Q: A leucine ends a helix just before a short glycine-methionine-proline loop in the target, the DUF4878 domain-containing protein from Limnobacter.

The target sequence is MKTHYMAVVLALGLFGCSGAPGDSDVQTALQTTLRTQVQEQMNVMSALGGKSASEAAQAMLGMPKPEDIHIEDMDVSDAQKQENGDYVVKANFTTKVGEKKEKSSAKLTLSKVNGQWKISGMEKL

The starting nanobody is QVQLQESGGGLVQAGGSLRLSCAASGSTVSNAISTWYRQAPGKQREWVATMNPEGIILYASSVEGRFTLSRDNAKNTVYLQMNSLKPEDTAVYYCNLQENLIQYWGQGTQVTVSS

This is the structural model for those sequences.
């Protein structure tokens, strides 16, 4: 086998054209999901006495604001296509809230809805 | 895998008491933000009480003084002691744990307070 054929094969392998969600897709979907969940929690607590009281209570409890949540260093592996077209992946990533960083591992279920990947399941590893 | 199992609901007369339990596996309650919510038929979900890992607790004004949130780290369980129950406390009560930004929900337990 000629050397330039092996280089072409390796280059093609880097594009990830299998239809599975890539690192960037999973990072975006996860960040959006976590921010949405925190925003919904804030919305429920706003009924207590308005936005200012809810924000003060959340700060006292140490709850993050949606805009402070960032997902970094996403590394997706072991993608397994399900019969319904979803993908289950193993994800290693860093969760950053303000200046605090935590490394995490999770099994994530991703569904493609209207051309966008969304998280439909999360299990801590 | 994280699982939450709620228990302790039931039917009780106004003025009575119930203790709800939320037993966790796969997550450590002392590292989590623990929240109880409730939802009555046809109503939006209502926040009841939250405890953070440091043990700071806040209550909704509608339950403060009557409900007590606590945890038992050895049993990995969160409790909601509900005293002086009123018919308006009737709802499905849900336990929520948040650990490292991931939220976990129980299935809910029904509390019915008759007048």
């Amino acid at each position: 086998m000629k050397t330039h054929y092996m280089a072409v094969v390796l280059a093609l392998g880097l594009f990830g054209c299998s239809g599975a969600p890539g690192d960037s897709d999973v990072q975006t979907a996860l960040q959006t999901t976590l921010r949405t969940q925190v925003q919904e929690q804030m919305n429920v607590m706003s009924a207590l006495g308005g936005k200012s009281a809810s924000e003060a209570a959340q700060a006292m409890l140490g709850m993050p604001k949606p805009e402070d949540i960032h997902i970094e260093d996403m590394d997706v592996s072991d993608a397994q296509k399900q019969e319904n077209g979803d993908y289950v992946v193993k994800a290693n990533f860093t969760t950053k809230v303000g200046e605090k960083k935590e490394k995490s591992s999770a099994k994530l279920t991703l569904s493609k809805v209207n051309g966008q990947w969304k998280i439909s399941g999360m299990e801590k590893l | 895998q994280v699982q939450l199992q709620e228990s302790g609901g039931g039917l009780v007369q106004a003025g009575g008491s119930l203790r709800l339990s939320c037993a966790a596996s796969g997550s450590t309650v002392s590292n989590a933000i623990s929240t109880w919510y409730r939802q009555a038929p046809g109503k939006q979900r209502e926040w009841v009480a939250t405890m953070n890992p440091e043990g700071i607790i806040l209550y909704a004004s509608s339950v403060e003084g009557r409900f007590t949130l606590s945890r038992d780290n050895a049993k990995n369980t969160v409790y909601l002691q509900m005293n002086s129950l009123k018919p308006e406390d009737t709802a499905v009560y849900y336990c929520n744990l948040q650990e490292n930004l991931i939220q976990y929900w129980g299935q809910g337990t029904q509390v019915t307070v008759s007048s």

How does the nanobody sit?

A: Every structure and binding verdict here is computed from a modeled interface, not measured. With both chains numbered sequentially, CDR2 lies against that leucine, target L61. CDR3 reaches toward the target's strands, and framework Y37 and W47 meet a helix.

Q: Binder L101, in CDR3, packs against target L34, P64, I69, T95 and V97. Tell me if L101R compromises binding.

A: Yes, predicted binding is severely compromised, and no reliable pose emerges. This largely nonpolar pocket probably cannot accommodate arginine's charge.

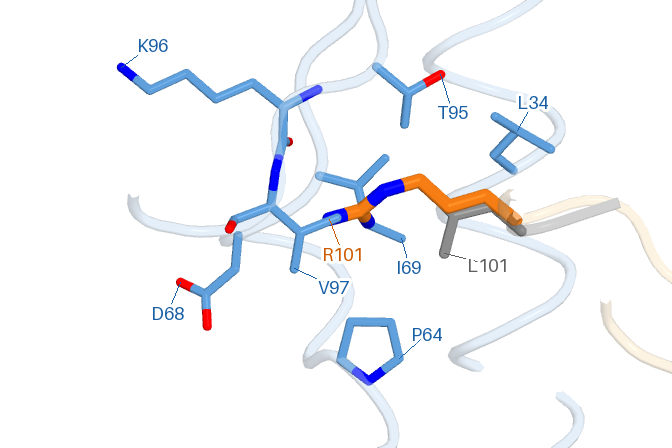
L101R near target L34, P64, I69 and V97, with the old side chain gray, the new one orange and target residues blue. Only one of the repeated predictions is pictured each time, with dashes for its possible hydrogen bonds; some don't hold up in repeat predictions, and the text doesn't count them.

Q: In CDR1, G26 grazes target K124 and I33 rests on target M63; in CDR2, N52 hydrogen-bonds to target L61's backbone. Rate G26H+I33T+N52L: helps, hurts or neutral?

A: About neutral in the model, so the starting design remains the incumbent. The nanobody docks differently: T33 hydrogen-bonds to target Q37, L52 brushes target V38, I69 and V97, and H26 finds no lasting partner. A similar outcome can conceal a different interface.

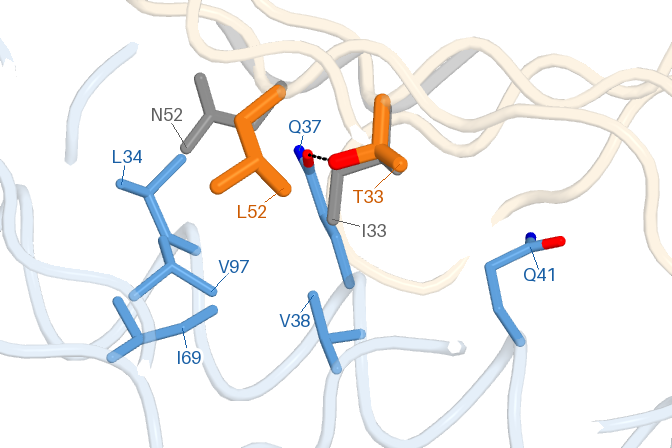
N52L and I33T with target Q37, V38, I69 and V97.

Q: CDR2's T50 touches target L61, its L58 covers target A57, M60 and L61, and CDR3's E99 forms a salt bridge with target K124. Describe how T50K+L58V+E99G binds compared with the incumbent.

A: Far more weakly, by prediction, with no dependable pose. A lysine beside target L61 or the lost salt bridge could be responsible, but the changes cannot be separated.

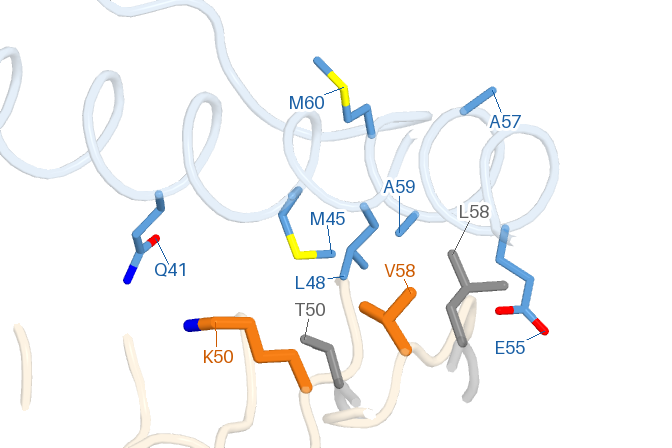
L58V and T50K with target M45, A57 and M60.

Q: CDR2's I56 skims target M60 and L61, L101 fills its pocket, and CDR3's Y104 grazes target K124. Is I56L+L101D+Y104F a gain or a loss?

A: A large predicted loss, without a credible pose. Burying aspartate is the likeliest cause, since the other changes are conservative, though it is not tested alone.

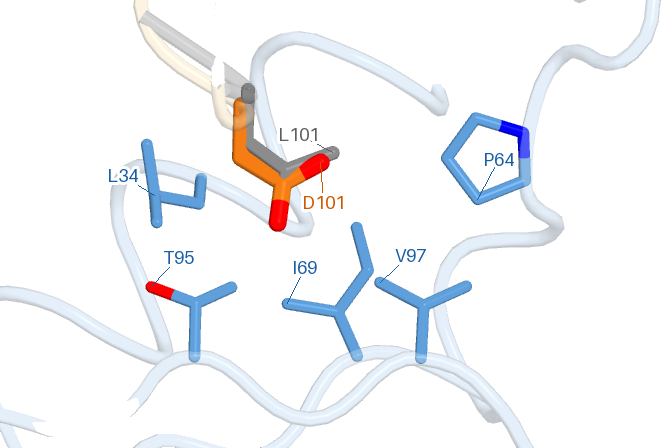
L101D with target L34, P64, I69 and V97.

Q: Binder L58 lies on target A57, M60 and L61. Is it true that L58W would leave binding unaffected?

A: No, computed binding drops sharply and the pose becomes uncertain. Tryptophan is presumably too bulky to fit against this helix.

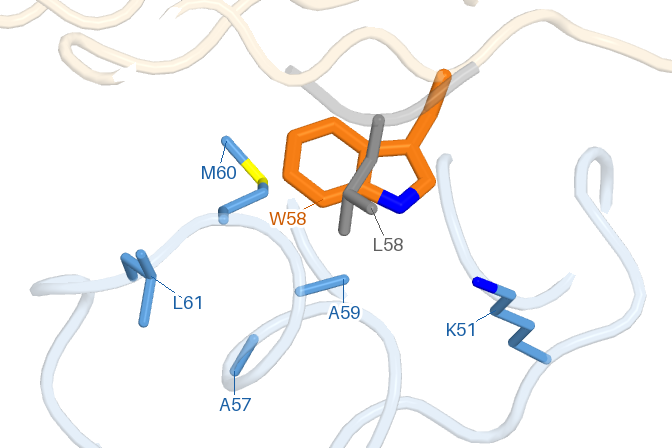
L58W with target A57, M60 and L61.

Q: Back to binder L101, between target L34, P64, I69, T95 and V97. Should L101P be considered a gain-of-binding variant?

A: Yes, the predicted gain is large, and it becomes the incumbent. Proline keeps only target I69, T95 and V97, but its neighbors engage. Binder N100 hydrogen-bonds to target G62's backbone and touches target P64, while binder I102 reaches target L34. The ring may hold CDR3 in a shape that fits.

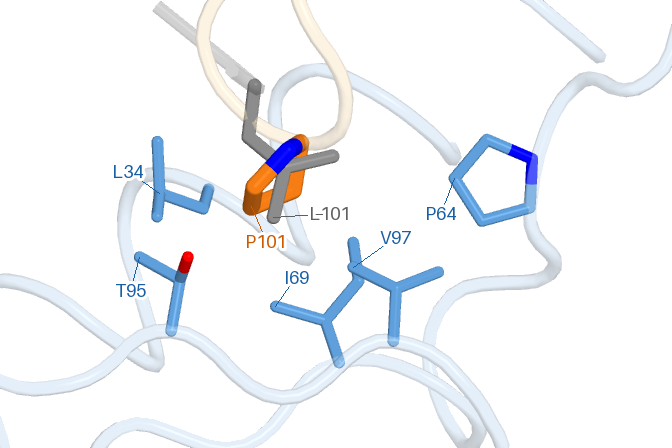
L101P with target L34, P64, I69, T95 and V97.

Q: CDR3's Q98 hydrogen-bonds to target Q41. Tell me if Q98K compromises binding.

A: Yes, heavily in the model, which settles on no pose. Lysine cannot accept hydrogen bonds as glutamine does, and it probably brings an unpaired charge into the interface.

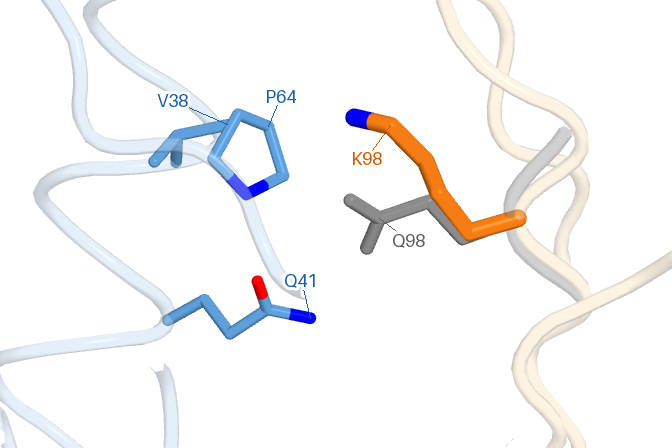
Q98K with target V38, Q41 and P64.

Q: Binder P101 sits on target I69, T95 and V97. Rate P101I: helps, hurts or neutral?

A: It hurts predicted binding. Isoleucine regains target L34 and P64, yet binder N100 and I102 lose the contacts that came with proline, and N100 touches target E102 instead. Loop shape seems to matter more than this one side chain's reach.

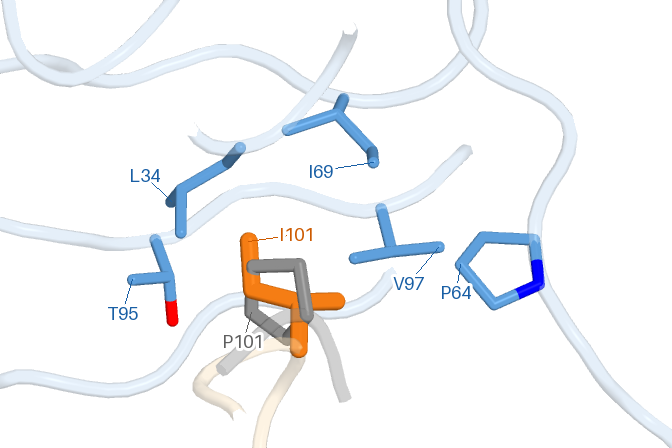
P101I with target L34, P64, I69, T95 and V97.

Q: With that proline still on target I69, T95 and V97, describe how P101N binds by comparison.

A: It is expected to bind far more weakly, and no trustworthy pose appears. Even an uncharged polar group seems unsuited to this pocket, and the ring's restraint is gone too.

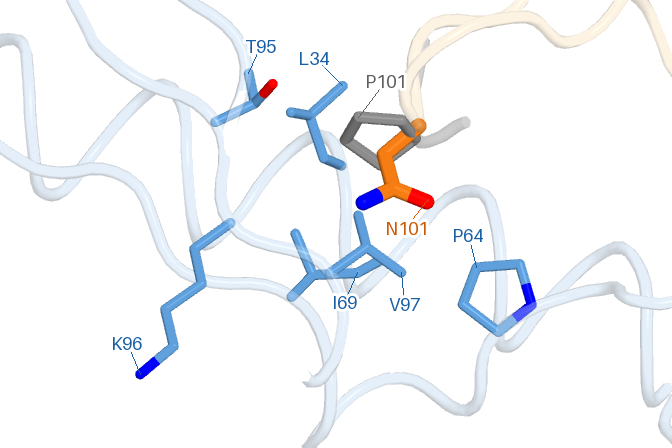
P101N with target L34, I69, T95 and V97.

Q: Binder I33 touches target M63, E99 pairs with target K124, and I102 contacts target L34 and M122. Is I33Y+E99H+I102W a gain or a loss?

A: A predicted gain, and all three changes carry forward. Y33 spreads over target L61, G62 and M63, hydrogen-bonding to the backbone of the first two. W102 lies on target F93, M122 and K124. H99 has no stable partner, and binder N100 loses its bond to target G62. The aromatic rings plausibly outweigh those losses, though no change is isolated.

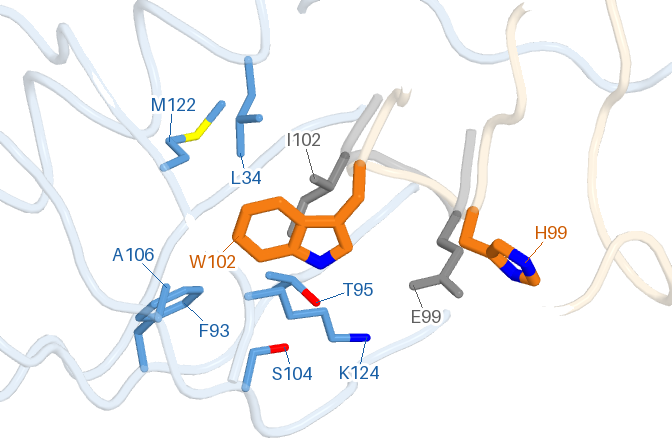
I102W and E99H with target F93, M122 and K124.

Q: Binder Y33 and N52 both hydrogen-bond to target L61's backbone, while Y104 grazes target K124. Is it true that Y33S+N52H+Y104W would leave binding unaffected?

A: No, modeled binding falls steeply. The pose shifts, S33 and W104 hold no contact, and H52 only brushes target Q58 and L61. Giving up both backbone anchors is a likely reason.

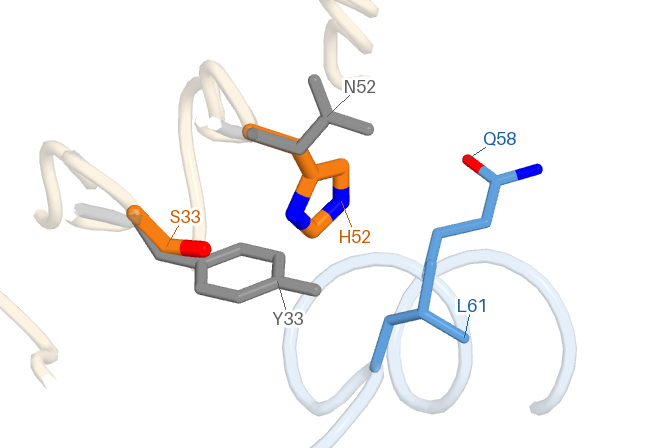
Y33S and N52H with target Q58 and L61.

Q: CDR3's N100 now touches target P64 and V97. Should N100L be considered a gain-of-binding variant?

A: Yes, it gains predicted binding and becomes the incumbent. Leucine nestles against target V38, I69 and V97, which probably suit it better than an amide. Binder P101 moves from target I69 to F93, W102 adds target A106, and H99 hydrogen-bonds to target E102, although binder Y37 loses its bond to target Q41.

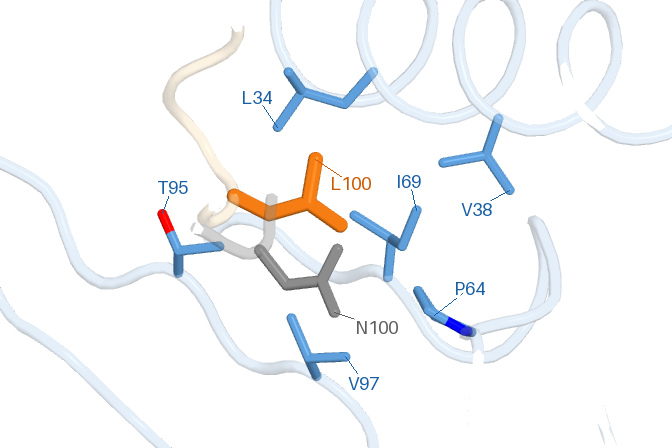
N100L with target V38, P64, I69 and V97.

Q: Binder Y33 holds the target's L61–M63 stretch, P101 contacts target L34, F93 and T95, and Y104 skims target K124. Tell me if Y33T+P101K+Y104F compromises binding.

A: Yes, greatly, according to the prediction. The nanobody docks another way, with T33 just reaching target E40 and Q41 and neither K101 nor F104 engaged. That fits the other charged residues tried at 101, but losing the tyrosine at 33 may contribute.

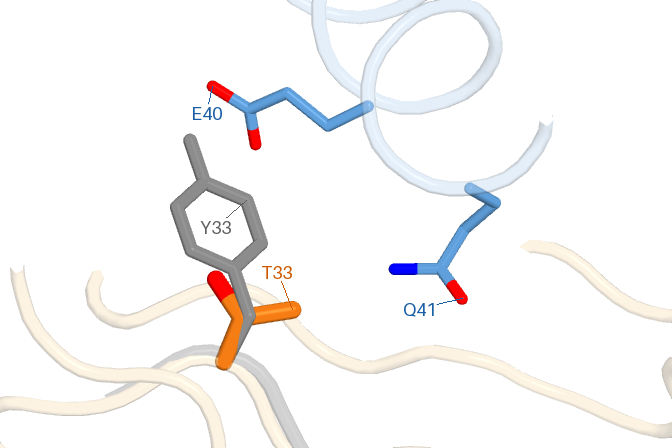
Y33T with target E40 and Q41.

Q: Binder Y33 bonds to the backbone of target L61 and G62 and leans on target M63. Rate Y33P: helps, hurts or neutral?

A: It hurts in the model. Proline keeps no consistent target contact, presumably because it lacks tyrosine's reach and hydroxyl. This single change supports a real role for Y33 in the predicted interface.

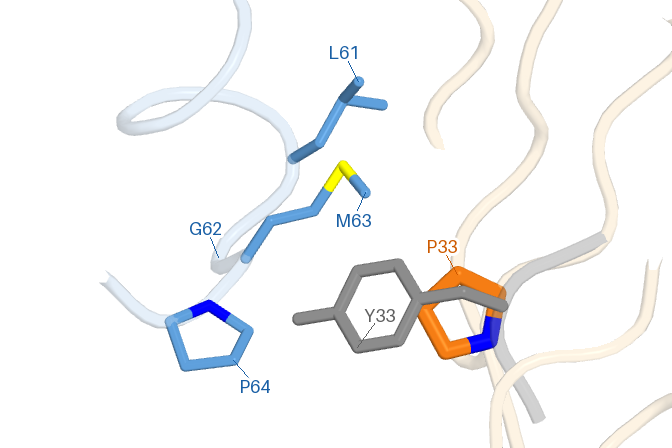
Y33P with target L61, G62, M63 and P64.

Q: Binder L58 now rests on target A56, A57 and L61. Describe how L58V binds compared with the incumbent.

A: About equally, by prediction, so leucine stays. Valine touches target A57, M60 and L61, while binder I56 slips off target L61. A smaller aliphatic residue apparently suffices, which hints that T50K or E99G drove the earlier triple's loss, albeit in another background.

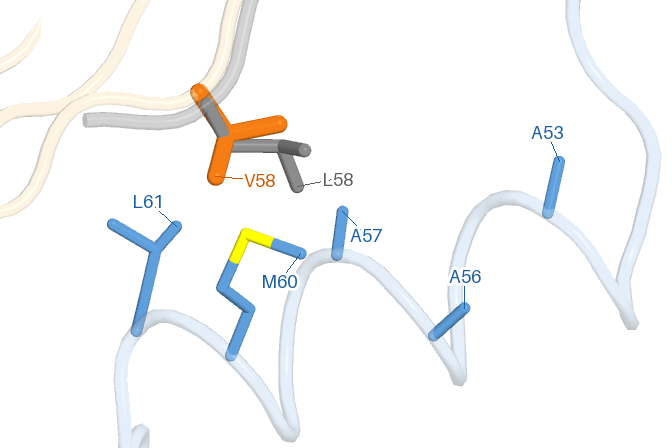
L58V with target A56, A57, M60 and L61.

Q: CDR3's Q103 lightly touches target Q37 and Q41. Is Q103P a gain or a loss?

A: A predicted loss. Proline grazes target Q37 and M122, and target Q41 trades its hydrogen bond with binder Q98 for one with binder Y37. These contacts explain little; the ring may restrict the loop unfavorably here.

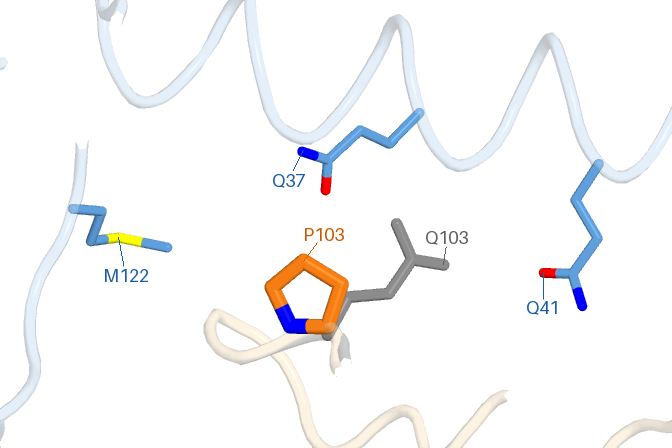
Q103P with target Q37, Q41 and M122.

Q: Which design is best overall?

A: The one carrying I33Y+E99H+N100L+L101P+I102W. It is predicted to bind far better than the start, with a confidently modeled interface.

Its sequence is QVQLQESGGGLVQAGGSLRLSCAASGSTVSNAYSTWYRQAPGKQREWVATMNPEGIILYASSVEGRFTLSRDNAKNTVYLQMNSLKPEDTAVYYCNLQHLPWQYWGQGTQVTVSS

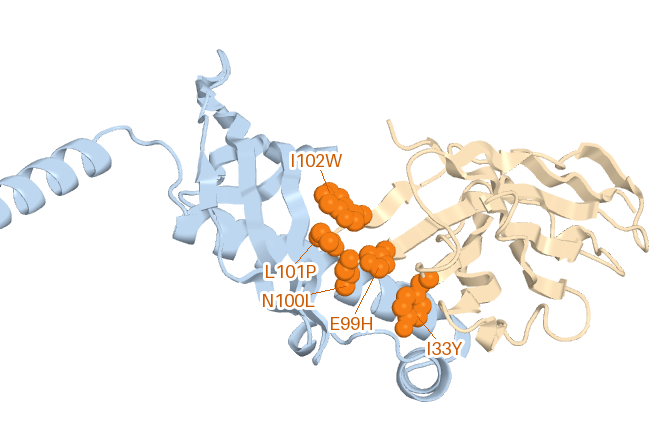
The final complex, with the target pale blue, the binder pale orange and side chains that differ from the start as orange spheres.

Q: What does this target want from a binder?

A: The predictions favor a nonpolar CDR3 tip: leucine at 100 against target V38, I69 and V97, and proline at 101 against target L34, F93 and T95. Tryptophan at 102 covers target M122 and K124, though its individual benefit is untested. Around target L61, they favor tyrosine at 33 and retain asparagine at 52 for backbone hydrogen bonds, with a modest aliphatic residue at 58. Glutamine at 98 suits target Q41. They disfavor charged or polar residues at 101, lysine at 98, tryptophan at 58, and proline at 33 or 103.